Side-chain replacements in a minibinder against dihydroneopterin aldolase

The target is 7,8-dihydroneopterin aldolase from Deinococcus, an enzyme of folate biosynthesis. The site we are looking at combines a short helical stretch, parts of nearby strands and a long loop. Nothing here rests on a binding experiment: every structure and every outcome is a computed prediction.

Here is the target sequence: MNSRVVLQGLEFFARHGVFAAETELGARFVVDAELHYPFADLNDDLSGAVNYAEAYALIAQLVTQERFDLIETLAARIARGLLAAHLPLQRVTVRVHKPAAPVAGIFRDIYAELTLDRETQSA

And here is the starting binder, of 64 residues: MIKFTKELLVKIIKAAGLYDPGSKEKVVEDQADFMLEKYEEKGPKSEVAEYLELLYIRFKPYFN

Here is the predicted structure of the unmutated complex.
Amino acid sequence: MNSRVVLQGLEFFARHGVFAAETELGARFVVDAELHYPFADLNDDLSGAVNYAEAYALIAQLVTQERFDLIETLAARIARGLLAAHLPLQRVTVRVHKPAAPVAGIFRDIYAELTLDRETQSA
Amino acid sequence: MIKFTKELLVKIIKAAGLYDPGSKEKVVEDQADFMLEKYEEKGPKSEVAEYLELLYIRFKPYFN
Repeated sequence: MNSRVVLQGLEFFARHGVFAAETELGARFVVDAELHYPFADLNDDLSGAVNYAEAYALIAQLVTQERFDLIETLAARIARGLLAAHLPLQRVTVRVHKPAAPVAGIFRDIYAELTLDRETQSA
Repeated sequence: MIKFTKELLVKIIKAAGLYDPGSKEKVVEDQADFMLEKYEEKGPKSEVAEYLELLYIRFKPYFN
């Protein structure tokens, strides 16, 4: 299966991180979410698709209303949440970017990426 | 030792994107005031100071 909808570059202000200062002061985070599900039998009907407005709202809720030390944990939480909330999804890839990571170096970005498949009973 | 002034914090905030997306310029200044308040409250040996110093080192090449 090669079909997906991508929510790309979702920007949030949130308080994730291991420094107490990150929780207190906040920082910008960016999320990408790839929503993998079949397109072949949609019949131009939203009922068989993933509603990307609802997917966005769930991501926004998780990023801004929960707090984690690690962006890996946030990525896993988002991936599990998306699969649980959207039955047509067969696979989700989540990237959580921390552009303002407090690391003394010169680099564009740091992100965590997770791909999670829906568990099935068949091979 | 780095002396964090409001002007320096504004540069860090802009370069690192430490403000609400889609915000107006005034929000950057308000965030700088908040950061300065916490820096002064906690002192130069605090975790806040360590965090700001790491951001300064990382983002100073991108100051205009």

On the target, the helical stretch runs from Ala20 to Leu25, just after Phe19, and the loop runs from Lys98 to Asp109. The binder faces them with its second and third helices and the loop after its first. Each trial alters the best design so far, which we call the parent, and is judged against it.

1. We begin with K38L, in the binder's second helix. Lys38 lies against the target's Glu24 and Leu25 and forms a salt bridge with the glutamate. The replacement is predicted to be beneficial, and it enters the parent. Leucine keeps the packing and gives up the salt bridge. An exposed ion pair is often worth little, so a nonpolar neighbor for the target's Leu25 may be the better bargain.

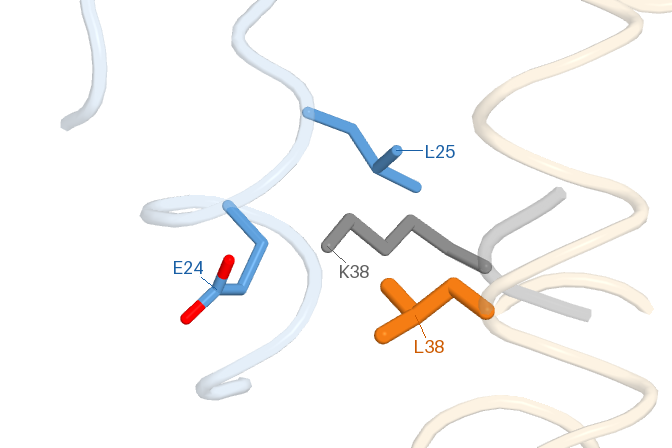
K38L beside the target's Glu24 and Leu25, with the old side chain in gray, the new one in orange and target residues in blue. These views use one predicted model apiece and draw its polar contacts as dashes; some don't hold up in repeat predictions, and the text doesn't count them.

2. Next is E50Y, in the third helix, where the binder's Glu50 rests on the target's Phe19. The change is predicted to be neutral, and the parent stands. Tyrosine touches the same phenylalanine and finds no further partner, so a second aromatic ring seems to add little here.

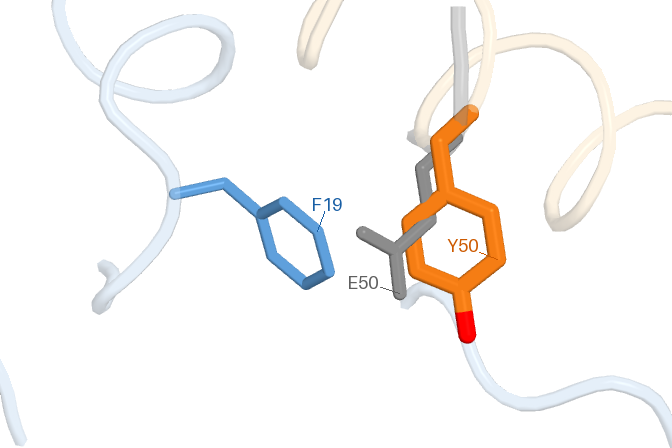
E50Y next to the target's Phe19.

3. Q31L replaces a second-helix glutamine that hydrogen-bonds to the backbone of the target's Leu25. This design underperforms in silico and is set aside. Leucine cannot form that bond and only grazes Leu25, while the binder's Glu47 loses its bond to the backbone of the target's Ala21. The likely trouble is that a polar contact goes and no real packing takes its place.

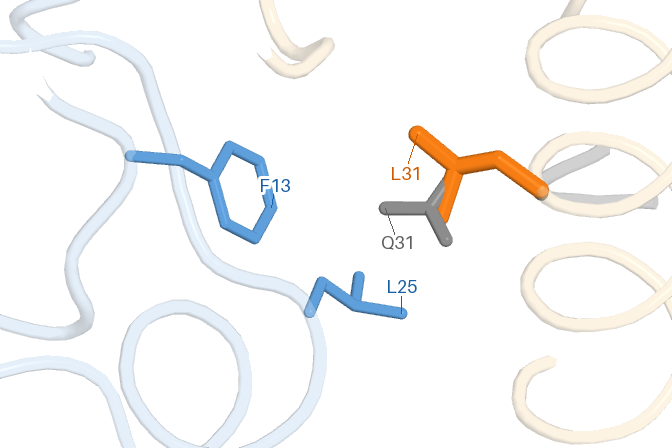
Q31L with the target's Phe13 and Leu25.

4. Now we take M35Y and V48I together. The binder's Met35, in the second helix, packs against the target's Leu25, and its Val48, in the third, just brushes the target's Ala21. By the score, the pair is level with the parent, so neither is kept. Tyr35 stays on Leu25 and Ile48 reaches Ala21 and Leu25, but the binder's Gln31 loses its hydrogen bond. Perhaps the added packing offsets that loss.

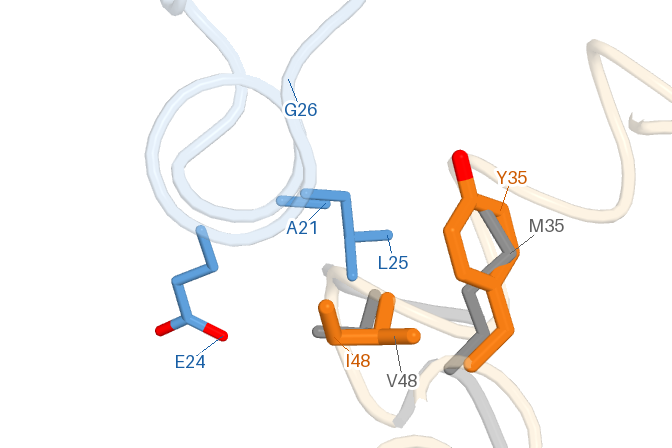
M35Y and V48I among the target's Ala21, Glu24, Leu25 and Gly26.

5. This trial combines D20E and E37K. Asp20, in the binder's loop, hardly reaches the target's Phe13, and Glu37, in the second helix, has no lasting contact with the target. The combination outperforms the parent in silico, and both replacements are carried forward. The longer Glu20 now lies against Phe13, while Lys37 still has no steady partner. Extra reach may help, as may the shift in charge near the target's acidic helix; we cannot separate the two.

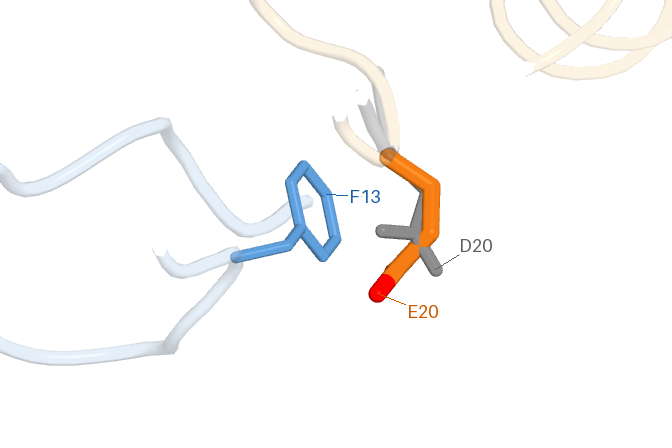
D20E beside the target's Phe13.

6. With M35A we return to the binder's methionine that rests on the target's Leu25. The result is superior by the score and becomes the parent. Alanine still touches Leu25, and the binder's Pro21 gains a contact with the target's Arg28. A small, helix-favoring residue may let the surfaces settle together, although the earlier tyrosine design shows that bulk can be accommodated.

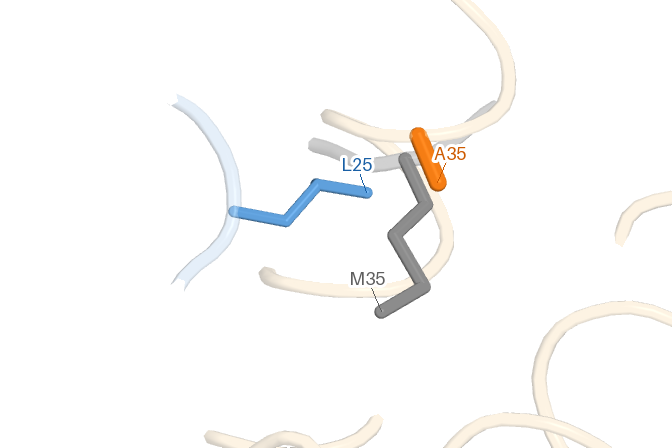
M35A against the target's Leu25.

7. E50N and Y51F alter neighbors in the third helix. The binder's Glu50 touches the target's Phe19, and its Tyr51 nestles among the target's Phe19, Ala21, Glu22, Leu25 and Pro102. Together they are predicted to be deleterious, and we drop them. Phe51 keeps the tyrosine's partners, Asn50 nearly loses Phe19, and the binder's Pro21 moves from the target's Arg28 to Phe13. The missing hydroxyl or asparagine's poor fit to a helix could be responsible.

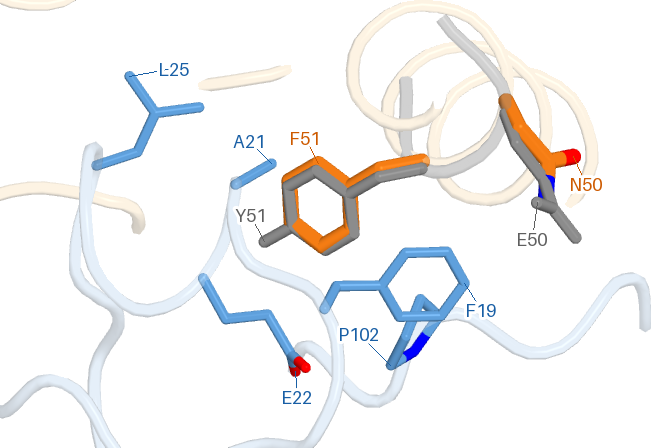
Y51F and E50N with the target's Phe19, Ala21, Glu22, Leu25 and Pro102.

8. Consider E47V, in the third helix. The binder's Glu47 packs on the target's Phe19 and Ala20 and hydrogen-bonds to the backbone of Ala20 and Ala21. The variant is far inferior by the score and is discarded. Valine holds on to Phe19 alone, and the binder's Phe34 and Ala35 lose contacts with the target's Glu24 and Leu25. The glutamate probably caps the target helix, accepting hydrogen bonds from the free amides at its start, which valine's side chain cannot do.

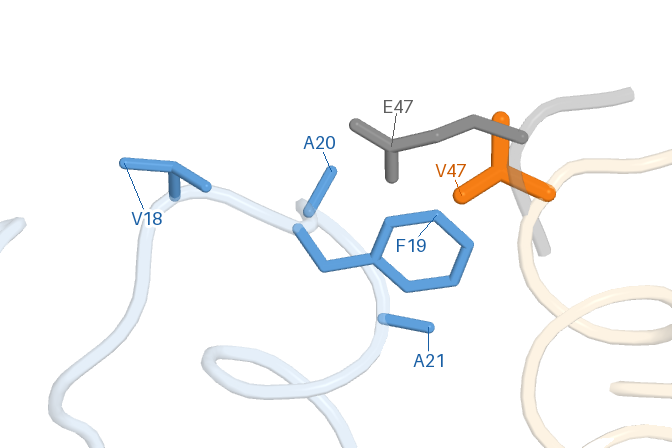
E47V near the target's Val18, Phe19, Ala20 and Ala21.

9. L54N changes a third-helix leucine that spans the target's Phe19 and Pro102. In silico it performs about as well as the parent, which we retain. Asparagine leaves Phe19, but packs on the target's Pro102 and Ala104 and hydrogen-bonds to the Pro102 backbone. It looks like an even trade of nonpolar contact for polar.

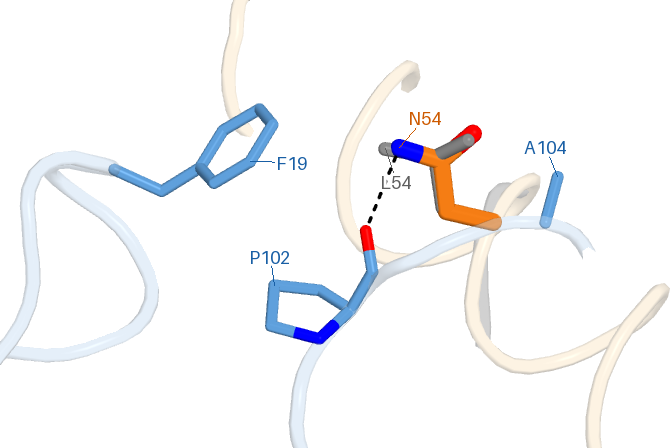
L54N with the target's Phe19, Pro102 and Ala104.

10. E50A shortens the binder's glutamate beside the target's Phe19. The predicted effect is neutral, so Glu50 stays. Alanine makes no steady contact with the target, and elsewhere the binder's Tyr19 gains a hydrogen bond to the target's Arg28. Since tyrosine and alanine both pass at position 50, its contact with Phe19 appears dispensable.

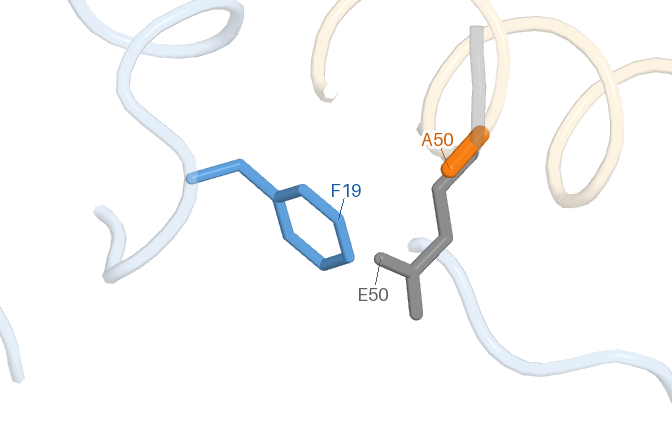
E50A beside the target's Phe19.

11. In I57L, the residue replaced is a third-helix isoleucine lying on the target's Ala104. The score barely distinguishes the result from the parent, and we leave it behind. Leucine covers the same alanine, suggesting that this contact is indifferent to where the side chain branches.

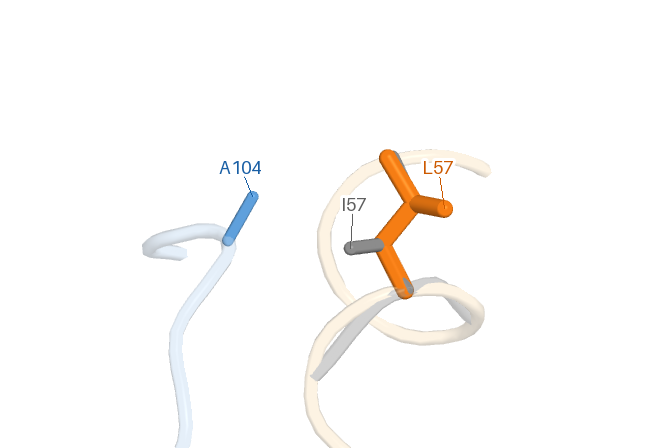
I57L against the target's Ala104.

12. L38M revisits the binder's leucine on the target's Glu24 and Leu25. This replacement is predicted to be neutral and is not adopted. Methionine keeps those partners, and the bond from the binder's Tyr19 to the target's Arg28 appears again. Leucine and methionine doing equally well supports the idea that nonpolar character matters here more than exact shape.

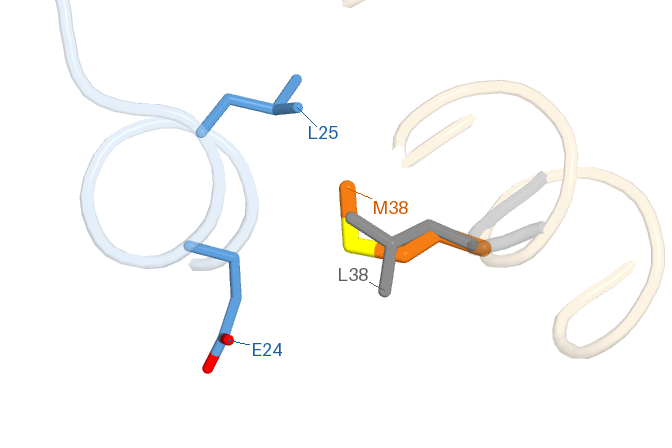
L38M with the target's Glu24 and Leu25.

13. Y19F removes the hydroxyl from a tyrosine in the binder's loop that only skims the target's Phe13. The design ties with the parent in silico, and tyrosine remains. The new phenylalanine packs against the target's Arg28 and hydrogen-bonds to it through the backbone. These added contacts bring no evident gain, and the model does not show why.

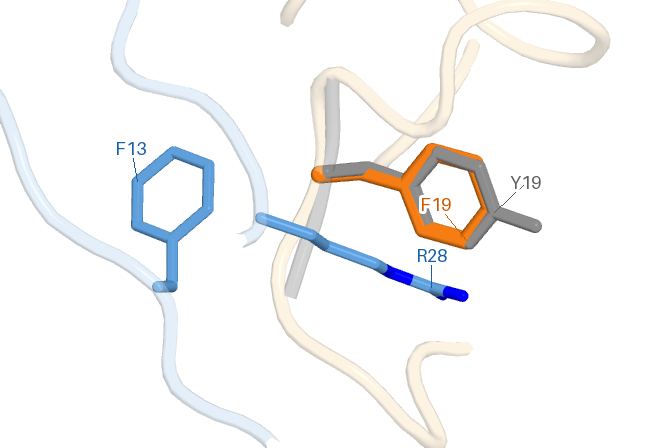
Y19F with the target's Phe13 and Arg28.

14. We move to the first helix for A16L, where the binder's Ala16 is in faint contact with the target's Ala100. The change is predicted to be strongly deleterious and is rejected. Leucine does pack on Ala100, but the binder's Phe59 loses that same partner, and its Pro21 leaves the target's Arg28. The larger side chain probably crowds a tight spot and displaces its neighbors.

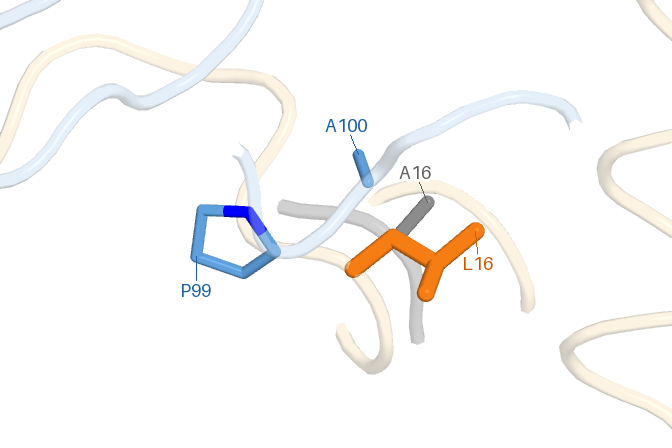
A16L beside the target's Pro99 and Ala100.

15. Here V48I comes alone, enlarging the third-helix valine that brushes the target's Ala21. It is neither superior nor inferior by the score, so the parent is unchanged. Isoleucine packs properly on Ala21, while the binder's Phe34 loses touch with the target's Glu24. There seems to be room for the extra carbon but little reward for it.

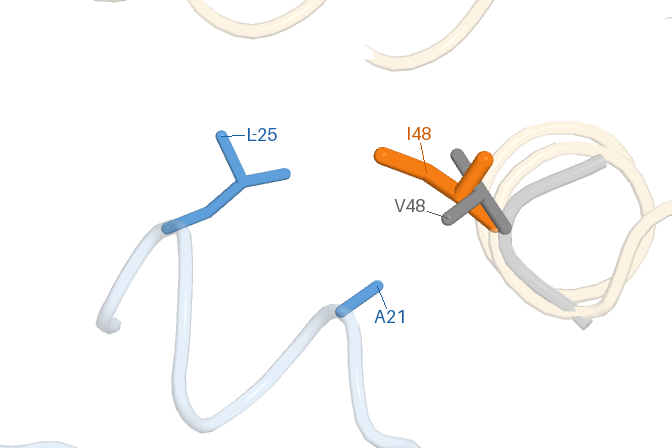
V48I near the target's Ala21 and Leu25.

16. E47Q and L54I both fall in the third helix. The binder's Glu47 bonds to the backbone of the target's Ala20 and Ala21, and its Leu54 sits on the target's Phe19 and Pro102. The pair is predicted to be neutral and goes no further. Gln47 keeps the bond to Ala20, and Ile54 extends its packing to the target's Val103 and Ala104. A partial cap may suffice, though the added packing could be masking a cost.

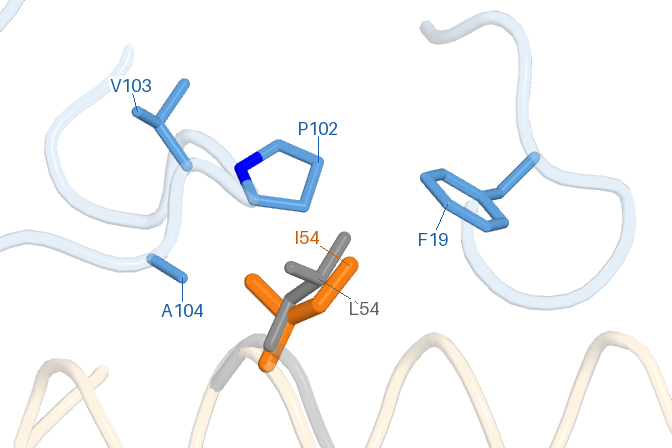
L54I with the target's Phe19, Pro102, Val103 and Ala104.

17. Now V48I is paired with Y51A. The binder's Val48 grazes the target's Ala21, while its Tyr51 bridges the target's Phe19, helical stretch and Pro102. This variant underperforms badly in silico and is not kept. Ala51 scarcely reaches Ala21 and Pro102, although Ile48 spreads onto the target's Ala21, Glu24 and Leu25. Because V48I alone is neutral, the likely cause is the loss of the ring, leaving a gap that its neighbors cannot make good.

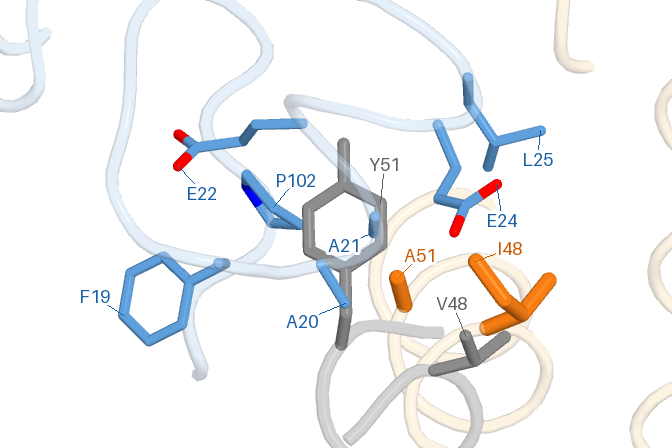
Y51A and V48I among the target's Phe19, Ala20, Ala21, Glu22, Glu24, Leu25 and Pro102.

18. Y19K and E47D replace the binder's loop tyrosine, which skims the target's Phe13, and its glutamate at the start of the target helix. By the score, the result matches the parent, which stays in place. Lys19 remains marginal, and Asp47 keeps the packing and the hydrogen bonds to the backbone of the target's Ala20 and Ala21. Taken with valine and glutamine, this suggests that position 47 needs a hydrogen-bond acceptor more than a particular length.

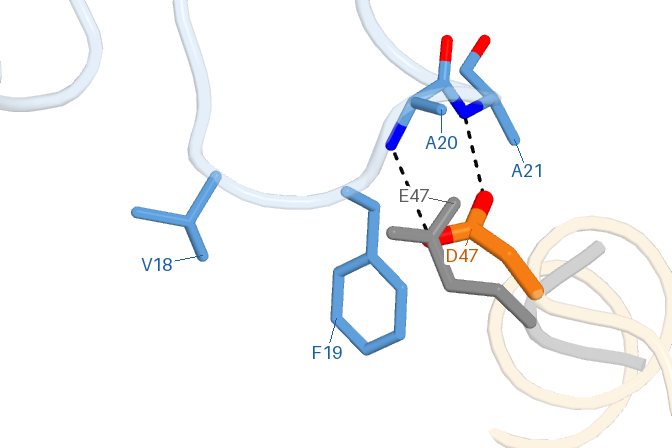
E47D near the target's Val18, Phe19, Ala20 and Ala21.

19. A16E comes with P61A. The binder's Ala16 lightly touches the target's Ala100, and its Pro61, in the third helix, rests on the target's Ile106. The combination is markedly inferior by the score and is dropped. Ala61 keeps Ile106, Glu16 only grazes the target's Arg28, Pro99 and Ala100, and the binder's Glu20 and Pro21 lose their hold on the target's Phe13 and Arg28. Crowding at position 16 would agree with the leucine result, but removing the proline may also contribute.

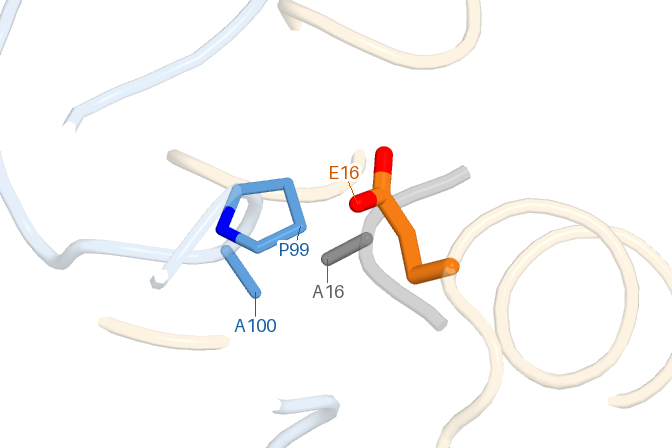
A16E beside the target's Pro99 and Ala100.

The best design overall is therefore the one from trial 6, carrying D20E, M35A, E37K and K38L. It is predicted to be far superior to the starting binder, and its interface is modelled with confidence.

Its sequence is: MIKFTKELLVKIIKAAGLYEPGSKEKVVEDQADFALKLYEEKGPKSEVAEYLELLYIRFKPYFN

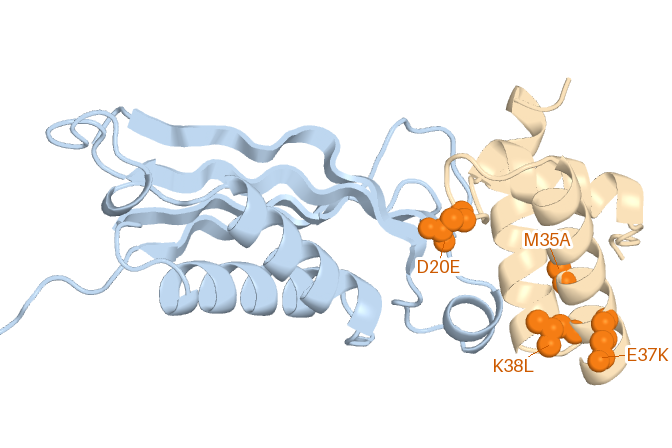
The whole final complex, with the target in pale blue, the binder in pale orange and the side chains that differ from the start as orange spheres.

So what does this target want from a binder? The predictions favor a large ring at binder position 51, preferably the original tyrosine, between the target's Phe19, Leu25 and Pro102. They favor a hydrogen-bond acceptor at position 47, glutamate or apparently aspartate or glutamine, facing the backbone at the start of the target helix. Around the target's Leu25, they favor glutamine at binder position 31, alanine at 35, and leucine or methionine at 38. Glutamate at 20 and lysine at 37 are favored as a pair.

Along the target's long loop, the binder's Arg58 bonds to the backbone of Pro99, Ala101 and Phe107, while its Leu55 and Phe59 pack on Pro102 and Ala100. These are never varied, so their importance is inferred from the model alone. Binder positions 19, 48, 50, 54 and 57 tolerate some substitution, with no predicted gain.

The predictions argue against enlarging the binder's Ala16, stripping the ring from position 51, and putting nonpolar side chains at 31 or 47, where the target offers its backbone for hydrogen bonding. On this surface they reward matching the chemistry and the available space more than simply adding contacts.